# A nanobody on the strands and loops of a DNA ligase

The surface this nanobody covered centred on a short, acidic turn between two strands, with a hydrophobic patch on one side, loops with exposed backbone nearby, and lysines at the rim. It belongs to an ATP-dependent DNA ligase from an Acidobacteriota bacterium, and the sequence may represent just one domain.

Target: MTHTCFVCGWSEPRGSRPFFAALLLGIPDEQGELRYVGRVASGFTDAQLGLVWKQLQALKSRTSPLAVIPETKERAHWVKPKLAVRVQFSGWMKDGRLRRPVFEGLEIDARRERAHKERSAIAADATRRD

Starting nanobody: QVQLQESGGGLVQSGGSLRLSCAASRNIFRFYAMGWYRQAPGNQRELVASILGDDVALYVDSVKGRFTISRDIAENTVYLQMNSLNPEDTAVYYCKGSIKVGSGPIRYWGKGTQVTVSS

Here is the predicted structure of the unmutated complex.
């Protein structure tokens, strides 16, 4: 199963791991706000880690974009939810979180491929996919 | 207490446009999220569009490409530009503002403004 999520933050790495331990993910809820759906820690190439990290630095925020701030083991660093990612996962958990999410790529890259096929791009809603 | 006031509703022909405005009575809070909702008779209130911070807009599929949500932080106001209206858009439109507190968000609602689209 695949879902598009907004990056709402990143968790601080421990030890020698560079950049971030995981991306903290949100999706729109019925209130038009962002619900936390878990963290994704795997599926990045080395190049993708660096690229995503650079984009996160431009989006830093002192406050979480999530409606309810999750309890995290590592310190969380919040970002404006302008970066959308696709994740592969094995199903929805009972609490509404993604089961075993794996990073698949940036939504903008997937939209570019689809737009080439469909001849158009989605305007202000480009960072969101249901 | 924060109070929200909608304006800009009215009667318009199919294919027409309206611009809704919603202003807060106080500007001492910075809403982390604002949004527009609508309720037609016999239906539940439903999301139309939301804006997170001042520049992250989300839309339901039925209004994408026709409606634009925007925000003026200096005026403490949120707008909904509605183009290409059709009779299915007829509803009372409500503004919402959300603030964060320790136990979760508190949401403030406007009183609503009627939008009627004639065929």
């Amino acid at each position: 199963m695949t879902h598009t999520c907004f990056v709402c933050g990143w968790s601080e790495p421990r030890g020698s791991r560079p950049f971030f331990a995981a991306l903290l993910l949100g999706i729109p809820d019925e209130q038009g706000e962002l619900r936390y759906v878990g963290r994704v820690a795997s599926g990045f190439t080395d190049a993708q880690l660096g690229l995503v990290w650079k984009q996160l630095q431009a989006l830093k925020s002192r406050t979480s974009p999530l409606a309810v701030i999750p309890e995290t083991k590592e310190r969380a660093h919040w970002v404006k939810p302008k970066l959308a990612v696709r994740v592969q996962f094995s199903g929805w958990m009972k609490d509404g979180r993604l089961r075993r999410p794996v990073f698949e790529g940036l939504e903008i890259d997937a939209r570019r491929e689809r737009a080439h096929k469909e001849r158009s791009a989605i305007a202000a809603d480009a960072t969101r996919r249901d | 207490q924060v109070q929200l006031q909608e304006s800009g509703g009215g009667l318009v022909q199919s294919g027409g446009s309206l611009r809704l405005s919603c202003a807060a009575s106080r500007n001492i809070f910075r809403f982390y999220a604002m949004g527009w909702y609508r309720q037609a008779p016999g239906n539940q209130r439903e999301l139309v569009a939301s804006i997170l911070g001042d520049d992250v807009a989300l839309y339901v599929d039925s209004v994408k490409g026709r409606f634009t949500i925007s925000r003026d932080i200096a005026e403490n106001t949120v707008y909904l530009q509605m183009n290409s209206l059709n009779p299915e858009d007829t509803a009372v439109y409500y503004c919402k503002g959300s603030i964060k507190v320790g136990s979760g968000p508190i949401r403030y609602w406007g009183k609503g403004t009627q939008v009627t689209v004639s065929s």

Every structure and outcome here was computed, and no affinity was measured. Each round applied script-chosen changes to the working design, the best one so far. Numbering runs sequentially along each chain, with no antibody scheme.

## The turn and its flanks

Round 1 paired Ser50Thr with Tyr59Phe. Binder Ser50 lay against target Gly32 and hydrogen-bonded to its backbone, while Tyr59 had no lasting contact. The resulting complex was predicted to be looser than the working design's, so the pair was dropped. Thr50 still touched the glycine but lost the hydrogen bond, and Phe59 stayed clear of the target. Threonine's extra methyl may have turned the hydroxyl away, though this change was not tried alone.

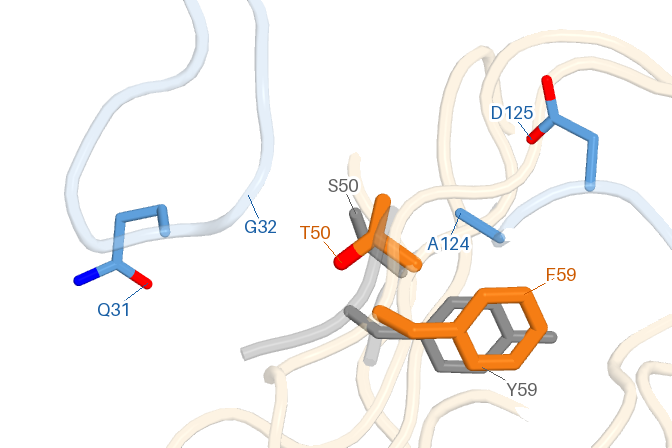
Ser50Thr and Tyr59Phe with target Gln31, Gly32, Ala124 and Asp125; old side chains are gray, new ones orange and target residues blue. Only one of the repeated predictions is pictured each time, with dashes for its possible hydrogen bonds; some don't hold up in repeat predictions, and the text doesn't count them.

Round 2 brought Tyr32Lys and Leu58Val. Binder Tyr32 hydrogen-bonded to target Glu33 and rested on Ala67, and binder Leu58 covered target Phe6 and Pro28. Scored against the target, the variant showed a large predicted loss in affinity and was discarded. No reliable binding arrangement emerged. Lysine lacks a flat ring and valine has less reach than leucine, so packing could have suffered at either site.

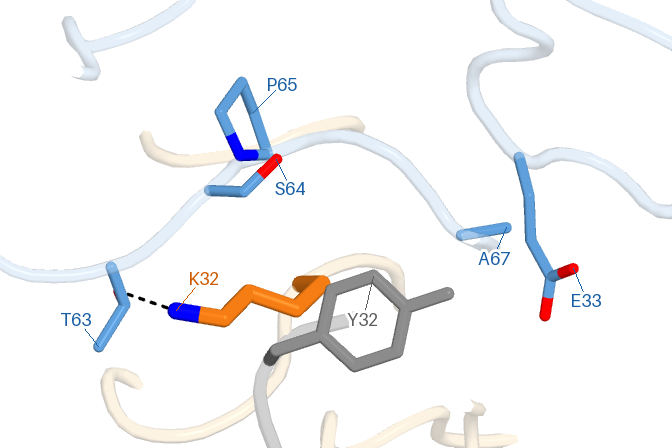
Tyr32Lys with target Glu33, Thr63, Ser64, Pro65 and Ala67.

Round 3 combined Asp55Gly and Gly102Pro. Binder Asp55 formed a salt bridge with target Lys82, and binder Gly102 made no steady contact. If tested, this variant would be expected to finish far behind the working design, which stayed in place. The bridge vanished and neither new residue engaged the target, although small contacts appeared elsewhere, including binder Asp54 against target Lys80. The contacts leave the size of the loss unexplained. Both changes alter backbone flexibility, which may have mattered.

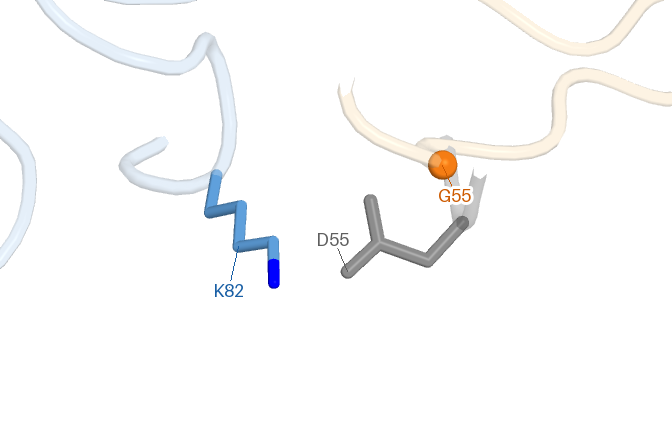
Asp55Gly with target Lys82.

## CDR3 and its neighbours

Round 4 tried Tyr59Phe again, now with Lys100Arg. Binder Tyr59 was away from the interface, while Lys100 hydrogen-bonded to the backbone of target Ser64 and Leu66. Placed in the working design, the pair left predicted binding about where it was and was not adopted. Arg100 kept those bonds and reached target Ile69, but binder Pro105 slipped off target Ala67. Either long, positive side chain apparently suited the backbone oxygens. Phe59 again touched nothing, and its being tolerated here cast more suspicion on Ser50Thr in round 1.

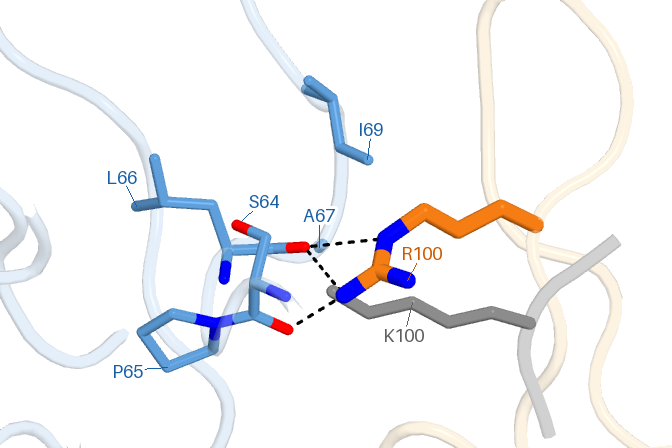
Lys100Arg with target Ser64, Pro65, Leu66, Ala67 and Ile69.

Round 5 introduced Tyr32His, Leu58Ser, Tyr59Leu and Arg107Tyr. Binder Tyr32 met target Glu33 and Ala67, Leu58 sat on the hydrophobic patch, and Tyr59 was free. Binder Arg107 leaned on target Gln31 and formed a salt bridge with Glu33. The changes severely compromised predicted affinity and were rejected. The nanobody docked differently, with His32 grazing target Arg111, Tyr107 against target Asp130, and Ser58 and Leu59 out of contact. Losing hydrophobic bulk and a positive charge together probably undermined the original fit.

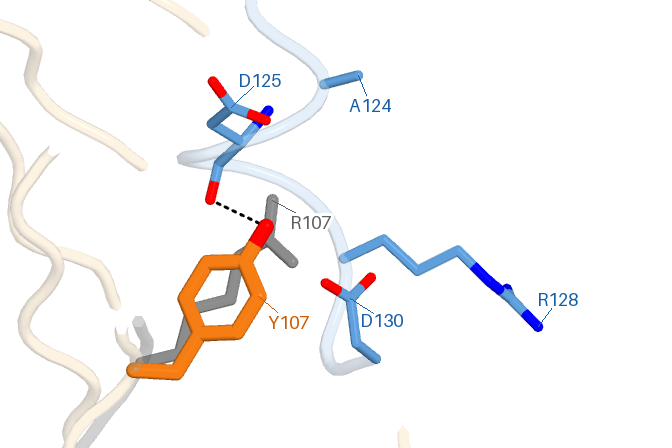
Arg107Tyr with target Ala124, Asp125, Arg128 and Asp130, the old binder overlaid on the new pose.

Round 6 applied Leu58Phe, Lys96His, Ser98Asp and Arg107Glu. Binder Leu58 covered target Phe6 and Pro28. The other three all engaged target Glu33, Lys96 and Arg107 through salt bridges and Ser98 through a hydrogen bond, and the two basic residues also met target Gln31. The complex was predicted to be far looser, and the working design stood. The nanobody found no convincing position. Surrounding a glutamate with acids probably replaced attraction with repulsion, which would have masked any effect of Phe58.

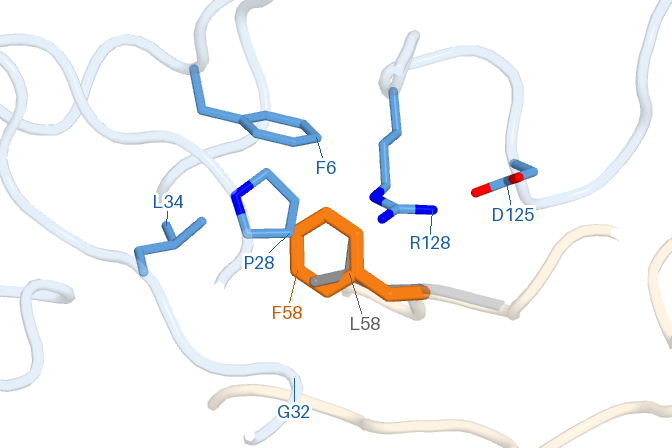
Leu58Phe with target Phe6, Pro28, Gly32, Leu34, Asp125 and Arg128, the variant overlaid on the earlier design's pose.

Round 7 paired Val56Trp with Lys100Met. Binder Val56 rested on target Pro81 and Lys82, and binder Lys100 held the backbone of target Ser64 and Leu66. The variant showed essentially no change in predicted affinity and was not kept. The nanobody had moved, however: Trp56 lay on target Thr4, Phe6 and Glu107, and Met100 on target Thr63, Pro65 and Lys80. Methionine cannot make lysine's side-chain hydrogen bonds, so new packing may have compensated. The tie said little about whether either residue suited the original arrangement.

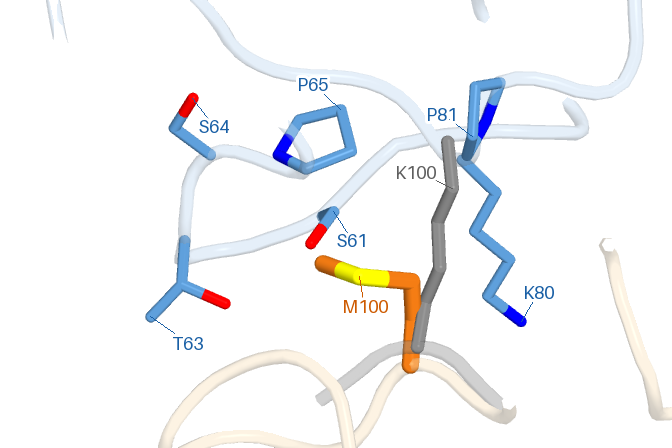
Lys100Met with target Ser61, Thr63, Ser64, Pro65, Lys80 and Pro81, the old binder overlaid on the new pose.

## CDR2 and the hydrophobic patch

Round 8 brought Asp55Glu and Leu58Asp. Binder Asp55 paired with target Lys82, and binder Leu58 lay over target Phe6 and Pro28. In a test, this variant would be expected to trail the working design badly, and it was set aside. Its placement on the target was uncertain. Glu55 preserved the charge, so the likelier cause was Asp58, a carboxylate that would have to shed water to face nonpolar rings.

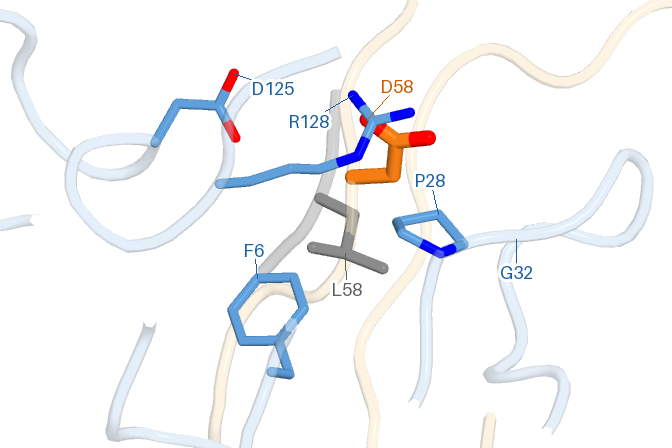
Leu58Asp with target Phe6, Pro28, Gly32, Asp125 and Arg128, the variant overlaid on the earlier design's pose.

Round 9 combined Ala33Thr and Leu52Glu. Binder Ala33 just brushed target Glu33, and binder Leu52 nestled against target Leu34. In the working design, the pair shifted predicted binding sharply for the worse and was dropped. No dependable complex was modelled. Glu52 would put a charge against a leucine beside an already acidic turn, and Thr33 may have added crowding.

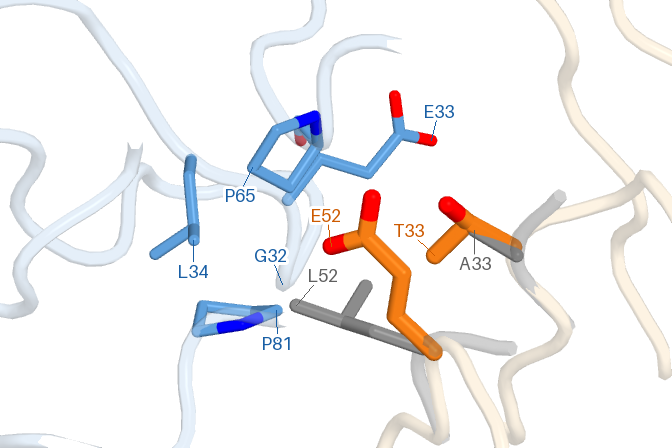
Leu52Glu and Ala33Thr with target Gly32, Glu33, Leu34, Pro65 and Pro81, the variant overlaid on the earlier design's pose.

Round 10 introduced Phe31Ile, Gly53Asn, Leu58Phe and Ser103Gly. Of the old residues, only binder Leu58 held the target steadily, at Phe6 and Pro28. The changes boosted predicted affinity, and all four entered the working design. Phe58 kept those partners and added target Leu34, while the other new residues stayed out of contact. Binder Asp54 settled against target Lys80, and binder Asp55 lost its salt bridge, which was evidently dispensable here. A broader ring covering more of the patch is a plausible explanation, but no variant isolated it.

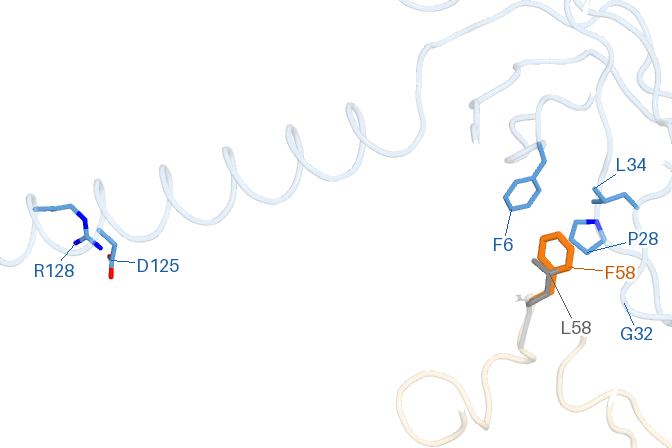
Leu58Phe with target Phe6, Pro28, Gly32, Leu34, Asp125 and Arg128.

Round 11 applied Ser50Leu, Phe58Met, Lys100Arg and Arg107Leu. Binder Ser50 bonded to target Gly32, and binder Phe58 covered the patch. Binder Lys100 held the target's Ser64 to Ala67 loop, and binder Arg107 met target Gln31 and Glu33. This complex was predicted to be much looser than the working design's and was rejected. It had no well-defined geometry. Arg100 had been tolerated before, so the lost hydroxyl, ring and salt bridge were the stronger suspects.

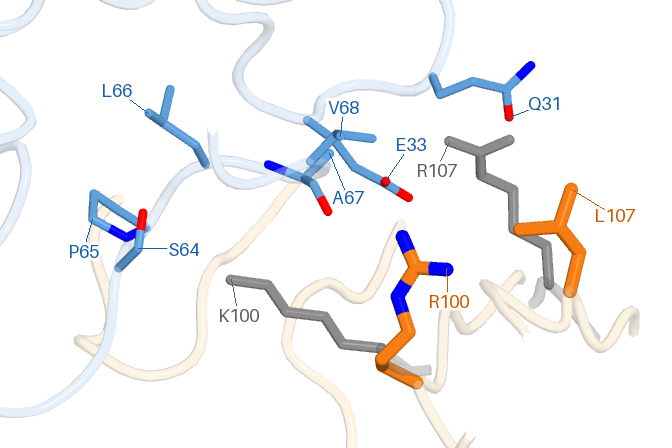
Lys100Arg and Arg107Leu with target Gln31, Glu33 and Ser64 through Val68, the variant overlaid on the earlier design's pose.

## Around target Pro65 and Ala67

Round 12 paired Tyr32Trp with Ala33Pro. Binder Tyr32 now lay against target Glu33, Pro65 and Ala67, hydrogen-bonding to the backbone of the last two, and binder Ala33 touched target Glu33. The variant showed a steep loss in predicted affinity and was discarded. It could not be placed with confidence. Tryptophan is bulkier and lacks tyrosine's hydroxyl, while proline may have distorted the adjoining backbone.

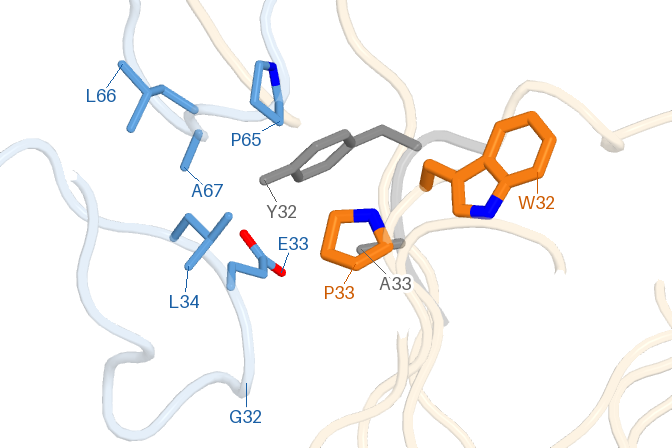
Tyr32Trp and Ala33Pro with target Gly32, Glu33, Leu34, Pro65, Leu66 and Ala67, the variant overlaid on the earlier design's pose.

Round 13 brought Pro105Val and Ile106Asp. Binder Pro105 rested on target Ala67, and binder Ile106 had no lasting partner. If tested, this variant would be expected to come out ahead, and it became the working design. Val105 stayed on the alanine, and Asp106 made no steady contact. New hydrogen bonds joined binder Tyr32 to the target's Leu34 backbone, binder Tyr37 to its Glu30 backbone, and binder Arg107 to its Gln31. Meanwhile, target Glu33 lost its salt bridge with binder Lys96 and its contact with binder Ala33. The pair may have let CDR3 relax and the nanobody seat better.

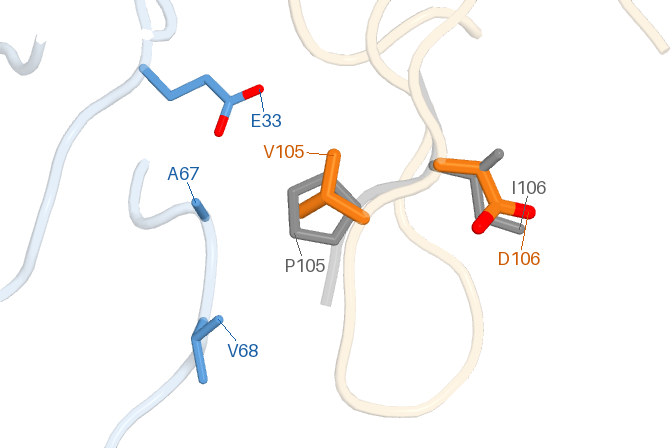
Pro105Val and Ile106Asp with target Glu33, Ala67 and Val68.

Round 14 combined Lys100Tyr and Arg107Tyr. Binder Lys100 bonded to the backbone of target Ser64 and Leu66 and touched Ala67, while binder Arg107 gripped target Gln31 and Glu33. Placed in the working design, the tyrosines shifted predicted binding strongly for the worse and were not kept. No trustworthy arrangement was found. Stiff, neutral rings probably could not replace flexible, positive side chains reaching for oxygens.

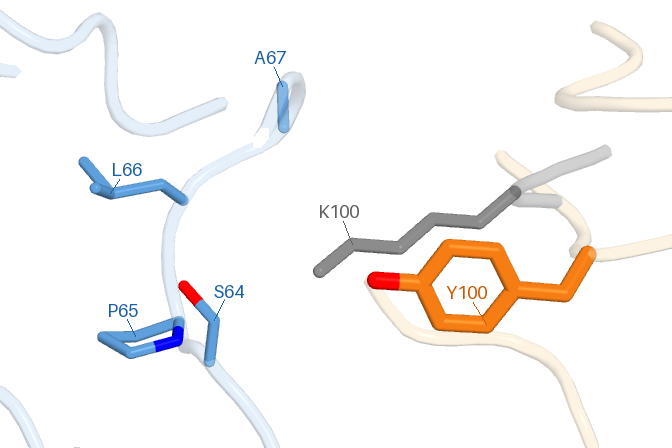
Lys100Tyr with target Ser64, Pro65, Leu66 and Ala67, the variant overlaid on the earlier design's pose.

Round 15 introduced Tyr32His and Phe58Leu. Binder Tyr32 spanned target Glu33, Leu34 and Pro65 through Ala67, and binder Phe58 covered target Phe6, Pro28 and Leu34. The changes heavily compromised predicted affinity and were dropped. His32 held only target Pro65, and Leu58 only target Pro28. Both smaller side chains seemed to fall short, thinning the interface on either side of the turn.

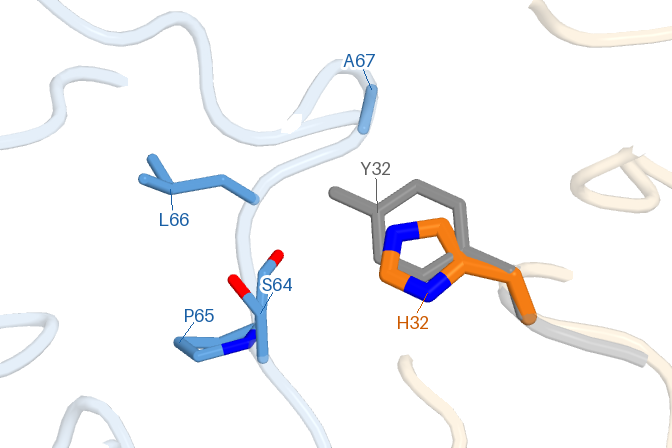
Tyr32His with target Ser64, Pro65, Leu66 and Ala67, the old binder overlaid on the new pose.

## The rim at target Lys80

Round 16 paired Phe29Ser with Asp54Ser. Binder Phe29 had no steady contact, and binder Asp54 lay against target Lys80 and Pro81. The complex was predicted to be tighter than the working design's, and both changes were kept. Ser29 stayed off the target, and Ser54 only skimmed target Lys80, Pro81 and Lys82. The contacts do not explain the gain.

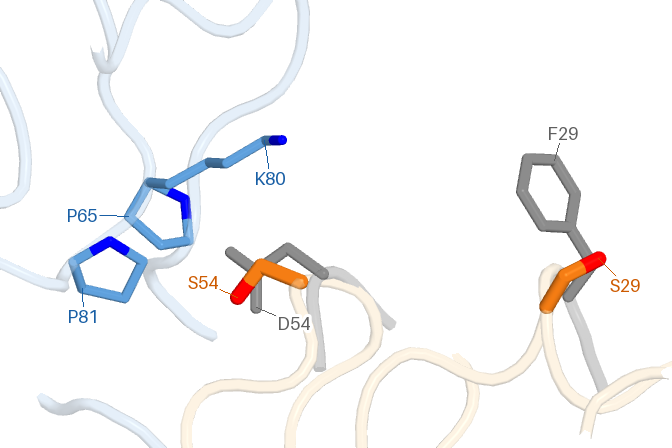
Asp54Ser and Phe29Ser with target Pro65, Lys80 and Pro81.

## What this surface asks of a binder

The round 16 design was the best overall, with a confidently modelled interface and far better predicted binding than the start. It carried Phe29Ser, Phe31Ile, Gly53Asn, Asp54Ser, Leu58Phe, Ser103Gly, Pro105Val and Ile106Asp.

Final nanobody: QVQLQESGGGLVQSGGSLRLSCAASRNISRIYAMGWYRQAPGNQRELVASILNSDVAFYVDSVKGRFTISRDIAENTVYLQMNSLNPEDTAVYYCKGSIKVGGGVDRYWGKGTQVTVSS

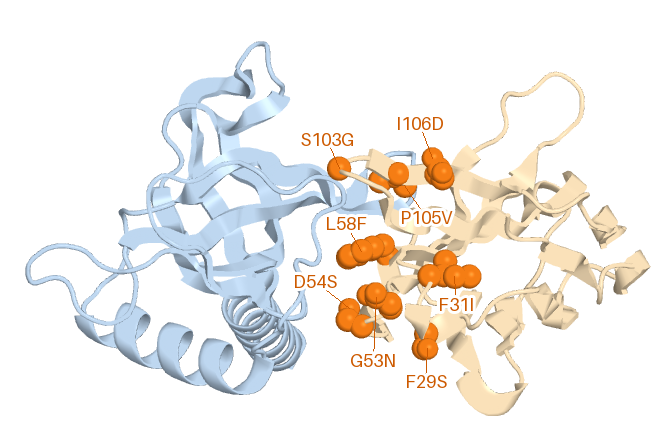
The whole final complex, with the target pale blue, the binder pale orange and side chains that differ from the start as orange spheres.

Because changes always came in groups, the preferences at single positions are inferences. At the target's Glu30 to Glu33 turn, the predictions favor positive charge and hydrogen-bond donors: binder Arg107, Lys96, Ser98 and Tyr37, with a small Ser50 beside Leu47 against target Gly32. Over target Phe6, Pro28 and Leu34, they favor hydrophobic cover from binder Phe58 and Leu52, with binder Val56 on target Pro81 and Lys82 at the rim.

Along the target's Ser64 to Ala67 loop, they favor tyrosine at binder position 32 for both packing and backbone bonds, lysine or arginine at 100, and a compact nonpolar residue such as valine at 105. They disfavor acids facing target Glu33 or the hydrophobic patch, small or polar residues at binder position 58, extra bulk at 50, and giving up binder Tyr32 or Arg107.